Student: A lone methionine sits among the histidines and arginines of this site on xanthine dehydrogenase from Actinomycetes. What would suit it?

The target sequence is: MSHSHDEDPACAAAHGDAPPEETERRTLVAVFASPVADHLLRFGVELGFRPILLEPDPDRGLGGLPAGSVEVVREAGGHLDGTADVVVTDHHRAEIGPILRDVLRGPARWIGIMGSPRHEGPHVRALTELGVPPEEIARVHRPIGLNIGSRTPAEIAVATLAGLIADRNGRPGGFAH

The starting minibinder, 63 residues long, is: MVIYFEDAEDMVDFMRYNGLSGYSPDDLRSLSERFALELSNPYFDYVFRFENGQPVAREERRR

Tutor: Every structure and outcome here reflects a prediction model's view of the interface, with nothing measured in a lab. We compare each design with the best so far, called the reference.

Student: Could I3Q, D13Q and F44E give the binder a tighter hold? The starting design has no reliable placement, so its contacts are unknown.

Tutor: No, a looser hold is predicted. This design cannot be placed either, so contacts offer no explanation.

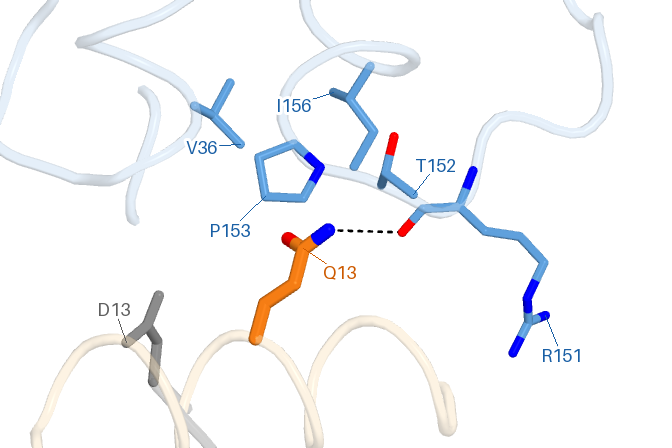
D13Q near target Arg151 and Ile156, with the old binder laid onto the new pose (old side chain gray, new orange, target residues blue). Dashes in these pictures mark polar contacts in a single prediction; the text goes by what most predictions agree on, which may be fewer bonds.

Student: What is the binding consequence of R16N, Y17Q and N18Q, neighbours in the binder's first helix with no known partners?

Tutor: Predicted binding is essentially unaltered, and the pose remains uncertain. The starting design stays the reference.

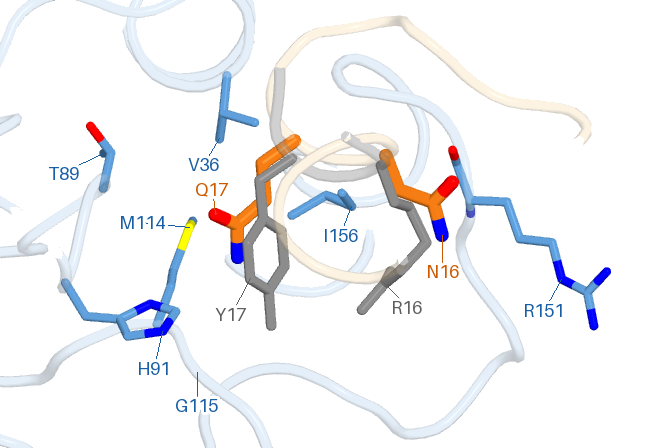
Y17Q and R16N near target His91, Met114 and Arg151.

Student: And your verdict on Y17Q with the loop mutations E6F and S21T: help, hindrance or neither?

Tutor: A predicted hindrance, again with no trustworthy contacts to interpret.

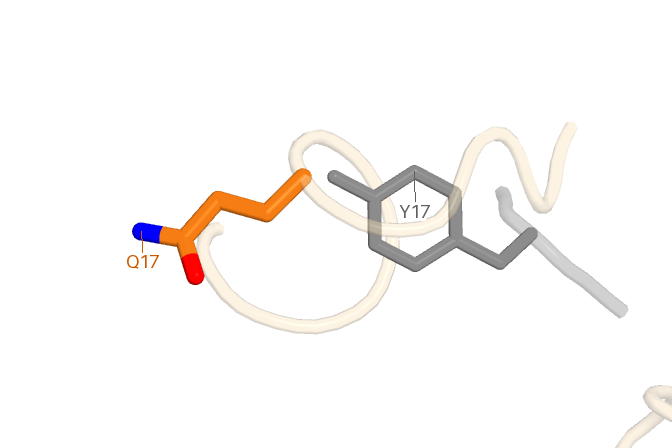
Y17Q, with the old binder laid onto the new pose and no target residue close enough to draw.

Student: Could E6F and Y17Q tighten the hold alongside E59R, in the binder's fourth strand?

Tutor: Yes, the modelled hold is tighter, and this becomes the reference. A defined pose appears: binder Phe6 rests against target His119, Gln17 against target Met114 and Ile156, and Arg59 forms a salt bridge with target Asp90. Since E6F and Y17Q also occur in the previous design, the charge reversal plausibly matters, offering attraction where glutamate would repel. No design tests it alone, though.

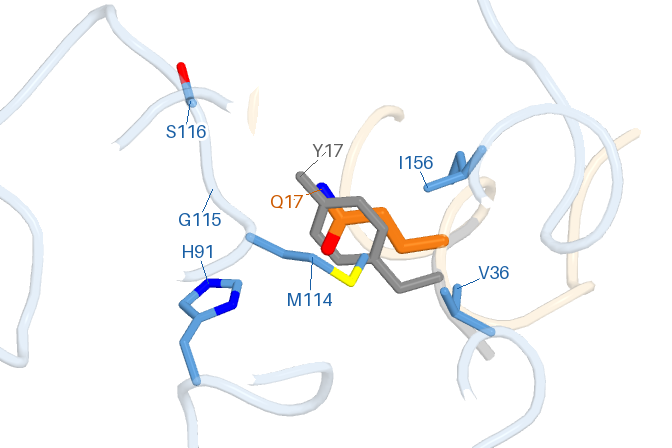
Y17Q near target His91, Met114 and Ile156.

Student: Summarise I3V, E9D and R59L for me. Binder Ile3 lies against target His92, while Glu9 and Arg59 pair with target Arg118 and Asp90.

Tutor: Greatly reduced binding is predicted, and the pose becomes unreliable. Leucine cannot form a salt bridge, and the shorter valine and aspartate may not reach their partners.

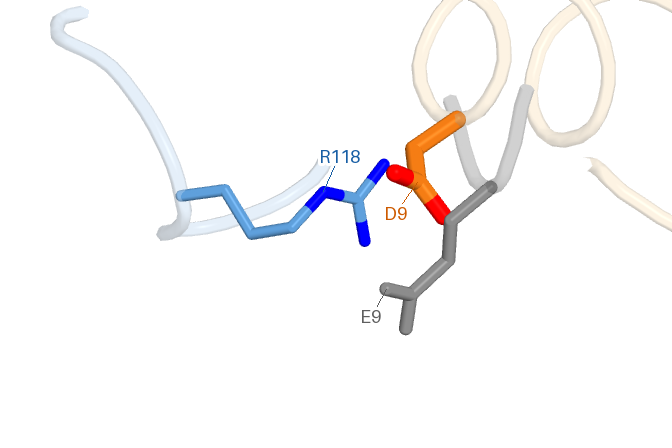
E9D beside target Arg118.

Student: Is S21E alone a help or a hindrance? Binder Ser21, in a loop, only grazes target Arg151.

Tutor: A hindrance, by prediction. Glu21 just brushes target Thr152. Target Arg151 gains a salt bridge with binder Asp13 and a backbone hydrogen bond with binder Gln17, but Gln17 loses its packing on target Met114. That loss may outweigh the added polar contacts.

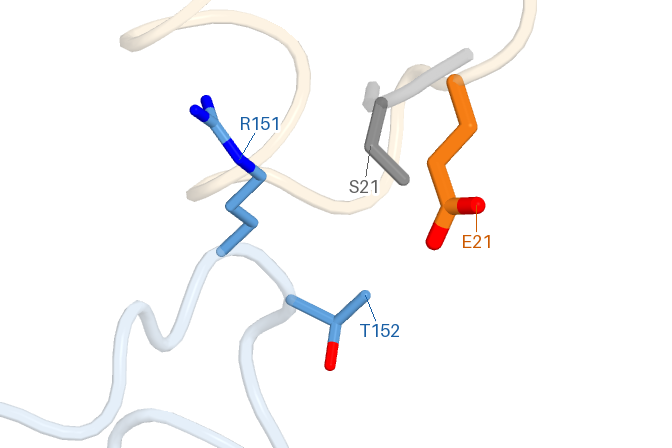
S21E beside target Arg151 and Thr152.

Student: Could N18Q, S21T and F50W give a tighter hold? Binder Asn18 skims target Pro35 and Pro153, Ser21 skims target Arg151, and Phe50 has no lasting target contact.

Tutor: Yes, a much tighter one is predicted, and all three carry forward. Thr21 packs against target Thr152, Gln18 adds a light touch on target Asp90, and Trp50 still lacks a steady partner. Binder Asp10 and Phe14 gain packing on target His119 and His91, and Arg59 hydrogen bonds to the target's His92 backbone. Binder Asp10 loses its salt bridge to target Arg118, and Tyr43 its hydrogen bond to target Asp38. The binder seems to settle more snugly against the histidines, but no single mutation can take the credit.

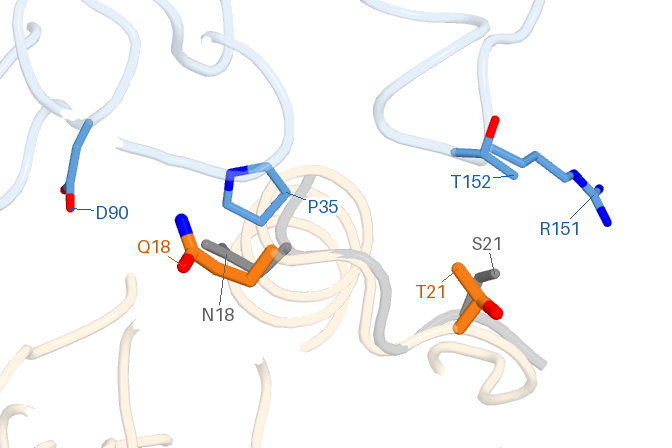
N18Q and S21T near target Pro35, Asp90, Arg151 and Thr152.

Student: What do I3L, Q18N and T21A do to binding? Binder Ile3 meets target His92, Gln18 lightly touches target Pro35, Asp90 and Pro153, and Thr21 meets target Thr152.

Tutor: Computed binding is sharply reduced. Leu3 keeps its partner, but Asn18 no longer reaches Asp90, and Ala21 merely grazes target Arg151. Binder Asn41 gains packing on target Pro35, while Phe14 leaves target His91 and Arg59 loses its backbone hydrogen bond. These mutations may undo the snugger seating.

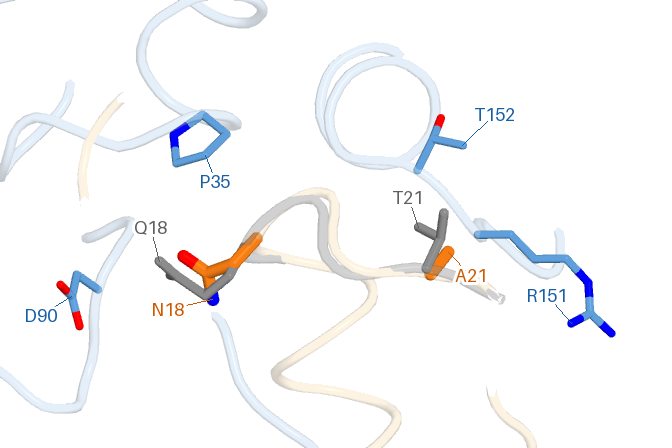
Q18N and T21A near target Pro35, Asp90, Arg151 and Thr152.

Student: Your verdict on Y4M, Q17F and R61L? Binder Tyr4 brushes target His92, and Gln17 lies against target Met114 and Ile156. Arg61 pairs with target Asp57 and rests on target Arg60 despite their like charges.

Tutor: A large predicted hindrance, with no dependable pose. Leucine gives up a salt bridge, and a rigid phenyl ring may fit poorly where flexible glutamine sits.

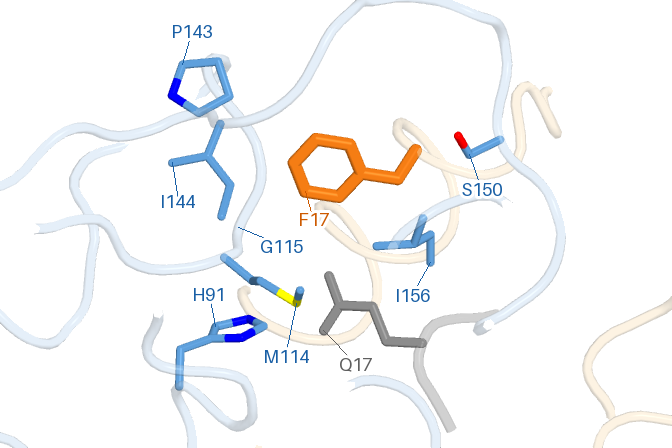
Q17F laid onto the reference pose, near target His91, Met114 and Ile156.

Student: Could I3L, Q17Y and R59E tighten the hold? Binder Ile3 touches target His92, Gln17 touches target Met114 and Ile156, and Arg59 engages target Asp90 and His92.

Tutor: No, a far looser hold is expected, and the placement becomes uncertain. Binder positions 17 and 59 revert to their starting residues, probably restoring both awkward bulk and a negative charge facing Asp90.

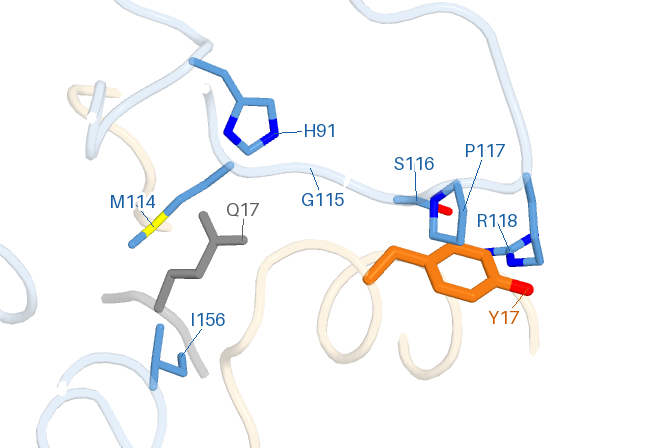
Q17Y laid onto the reference pose, near target His91, Met114 and Ile156.

Student: What is the consequence of D10F alone? Binder Asp10, in the first helix, both packs against and hydrogen bonds to target His119.

Tutor: Strongly reduced binding is predicted, without a settled pose. Here one mutation is responsible. Phenylalanine is much larger and cannot replace the carboxylate's hydrogen bond, so this spot likely needs a small polar group.

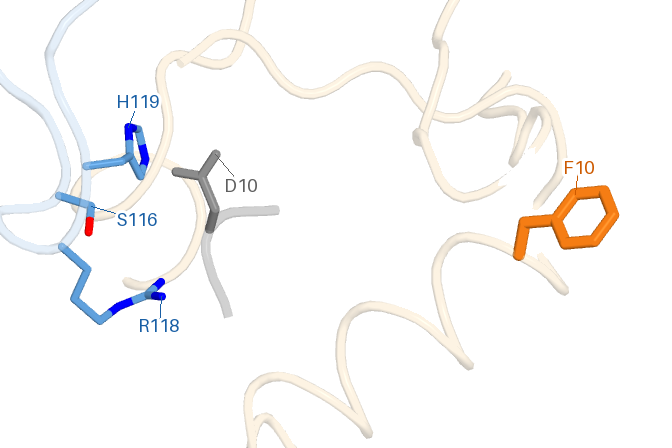
D10F laid onto the reference pose, near target Ser116, Arg118 and His119.

Student: Do I3N, F14I and R16A help or hinder? Binder Ile3 leans on target His92, Phe14 on target His91 and His92, and Arg16 on the similarly charged target Arg151.

Tutor: They hinder greatly in the prediction, leaving no clear placement. Any relief from charge repulsion is presumably outweighed by lost packing, including an aromatic ring suited to lying against histidines.

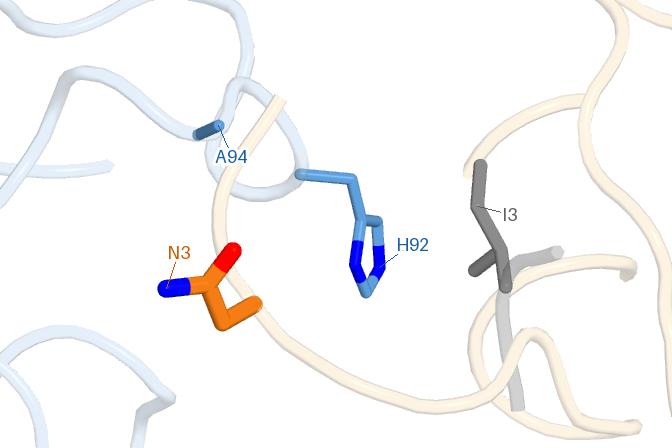
I3N laid onto the reference pose, near target His92 and Ala94.

Student: Could V2I give a tighter hold? Binder Val2, in the first strand, has no consistent contact with the target.

Tutor: Yes, a tighter hold is predicted, making this the reference. Ile2 has no steady target partner either, yet binder Glu9 gains packing and a salt bridge with target Arg118, and Gln17 hydrogen bonds to the target's Thr89 backbone. The effect looks indirect: perhaps the extra carbon adjusts the binder's own packing.

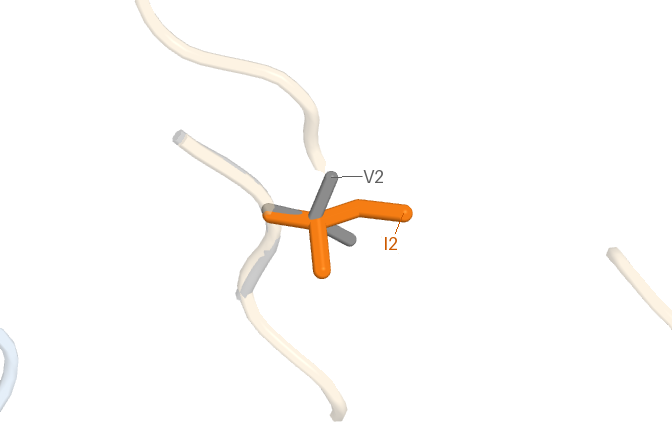
V2I, with no target residue close enough to draw.

Student: Summarise I3V, D10E and Q17L. Binder Ile3 contacts target His92, Asp10 bonds to target His119, and Gln17 combines the Thr89 bond with packing on target Met114.

Tutor: Modelled binding is much reduced. Val3 still meets His92, Leu17 packs against target Val36, Met114 and Ile156, and binder Thr21 regains target Thr152. But Glu10 only skims target Ser116, Arg118 and His119, while binder Glu9 and Phe14 lose target Arg118 and His91. Extra hydrophobic contact apparently cannot repay those losses and the missing hydrogen bonds.

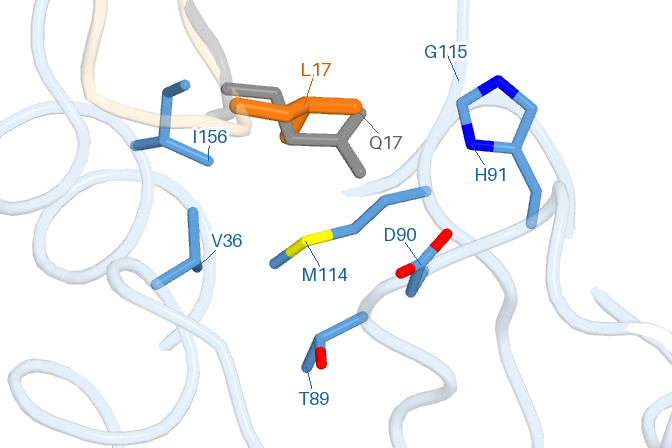
Q17L near target Val36, Thr89, Met114 and Ile156.

Student: What is your verdict on I3L, D7E and R61Q? Binder Ile3 rests on target His92, Asp7 pairs with target Arg118, and Arg61 now bridges target Asp57 and Asp59 beside Arg60.

Tutor: A major predicted hindrance, with the pose unresolved. Neutral glutamine cannot keep those salt bridges, which is a likely cause, though the altered shapes at binder positions 3 and 7 could contribute.

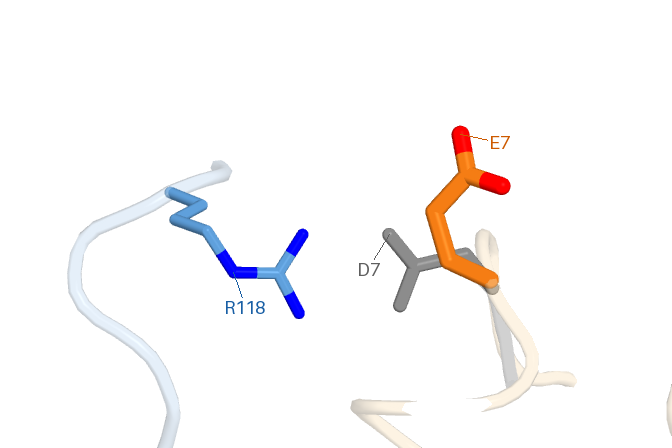
D7E laid onto the reference pose, beside target Arg118.

Student: Could F5E, D10H and Q17V strengthen the hold? Binder Phe5 grazes target His92, Asp10 bonds to target His119, and Gln17 engages target Thr89 and Met114.

Tutor: No, the computed hold is far looser, and no credible pose emerges. Valine's side chain cannot hydrogen bond, histidine drops aspartate's charge, and glutamate might disturb packing around the binder's first strand.

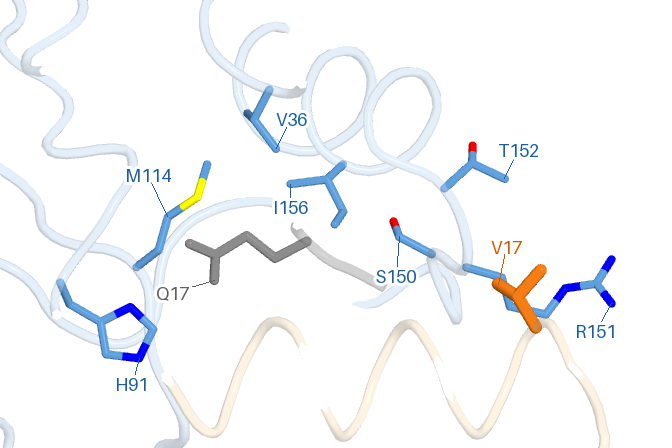
Q17V laid onto the reference pose, near target Val36, Met114 and Ile156.

Student: How do D10H, R16N and R61K affect binding? Binder Asp10 meets target His119, Arg16 meets target Arg151, and Arg61 spans target Asp57, Asp59 and Arg60.

Tutor: Predicted binding is greatly reduced. His10 and Asn16 keep their packing, but the His119 hydrogen bond goes. Lys61 retains Asp57 and Arg60 without bridging Asp59. Binder Glu9 and Phe14 lose target Arg118 and His91, although Thr21 gains target Thr152 and Tyr43 bonds to the target's Ser34 backbone. Lysine may lack the breadth that lets arginine span both acids, but its share of the loss is unknown.

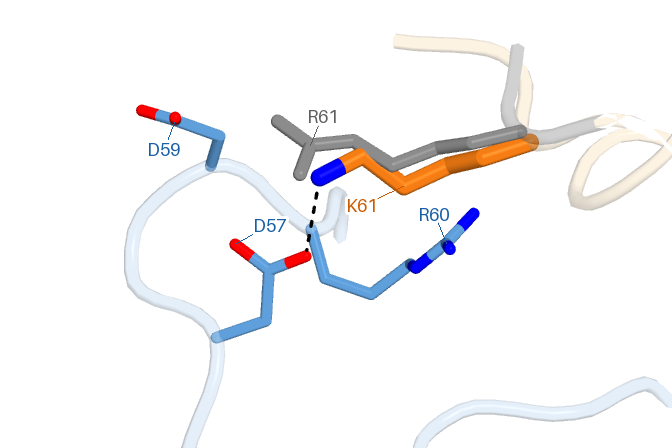
R61K near target Asp57, Asp59 and Arg60.

Student: Are F6Y, F44Y and R63Y a help, a hindrance or neither? Binder Phe6 lies against target His119, Phe44 against target Arg60, and Arg63 has no regular target partner.

Tutor: A severe hindrance is predicted, with no reliable placement. Added hydroxyls might crowd the packed rings or be costly to bury, but the contacts do not settle it.

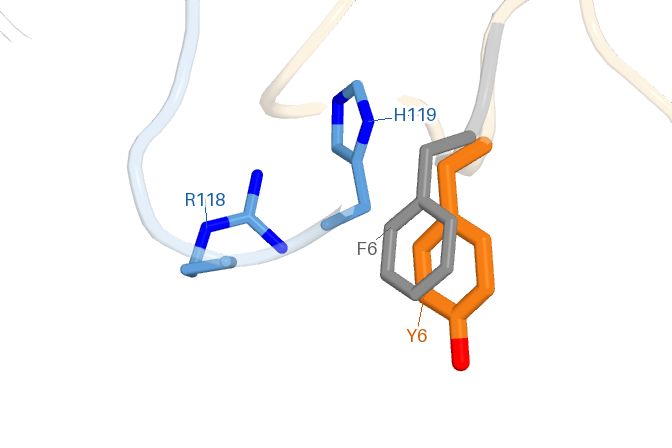
F6Y laid onto the reference pose, near target Arg118 and His119.

Student: Could I3Q, F14L and Y43V give a tighter hold? Binder Ile3 touches target His92, and Phe14 touches target His91 and His92. Tyr43 covers target Ala33, Ser34 and Pro35, and its backbone hydrogen bonds to target Arg60.

Tutor: No, a much looser hold is predicted, and the pose is uncertain. Replacing broad rings with smaller side chains while making position 3 polar probably removes too much packing surface.

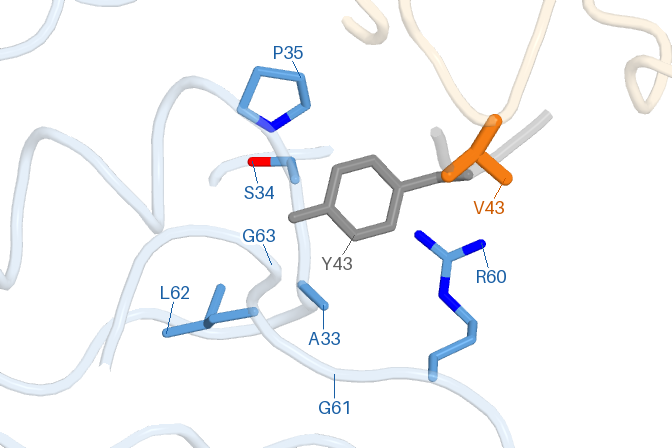
Y43V near target Ala33, Ser34, Pro35 and Arg60.

Student: Which design comes out best overall?

Tutor: The one carrying V2I, E6F, Y17Q, N18Q, S21T, F50W and E59R. It is predicted to bind far better than the start, with a confidently modelled interface.

Its sequence is: MIIYFFDAEDMVDFMRQQGLTGYSPDDLRSLSERFALELSNPYFDYVFRWENGQPVARRERRR

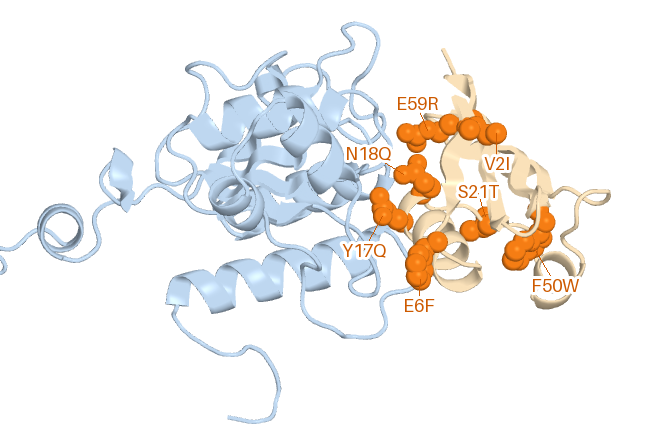
The whole final complex, with the target pale blue, the binder pale orange and side chains that differ from the start as orange spheres.

Student: So what does this target want from a binder?

Tutor: The predictions favor matched charges: binder Arg59 facing target Asp90, Arg61 facing target Asp57 and Asp59, and Asp7 and Glu9 around target Arg118. They favor precise hydrogen bonds too, from binder Asp10 to target His119 and from Gln17 to the target's Thr89 backbone, beside Met114.

For packing, they favor binder Ile3 and Phe14 at the target's His91 and His92 loop, Phe6 on target His119, Tyr43 across target Ala33 to Pro35, Phe44 on target Arg60 and Arg16 along target Arg151. Binder Ile2 seems to help indirectly, while Gln18, Thr21 and Trp50 are supported only as a group.

They disfavor phenylalanine at binder position 10 and glutamate at 21, each tested alone. With less certainty, because the mutations come in combinations, they also argue against other larger residues at 10, aromatic or purely hydrophobic residues at 17, replacing Arg59 or Arg61, and altering Ile3 or the aromatic rings at the interface.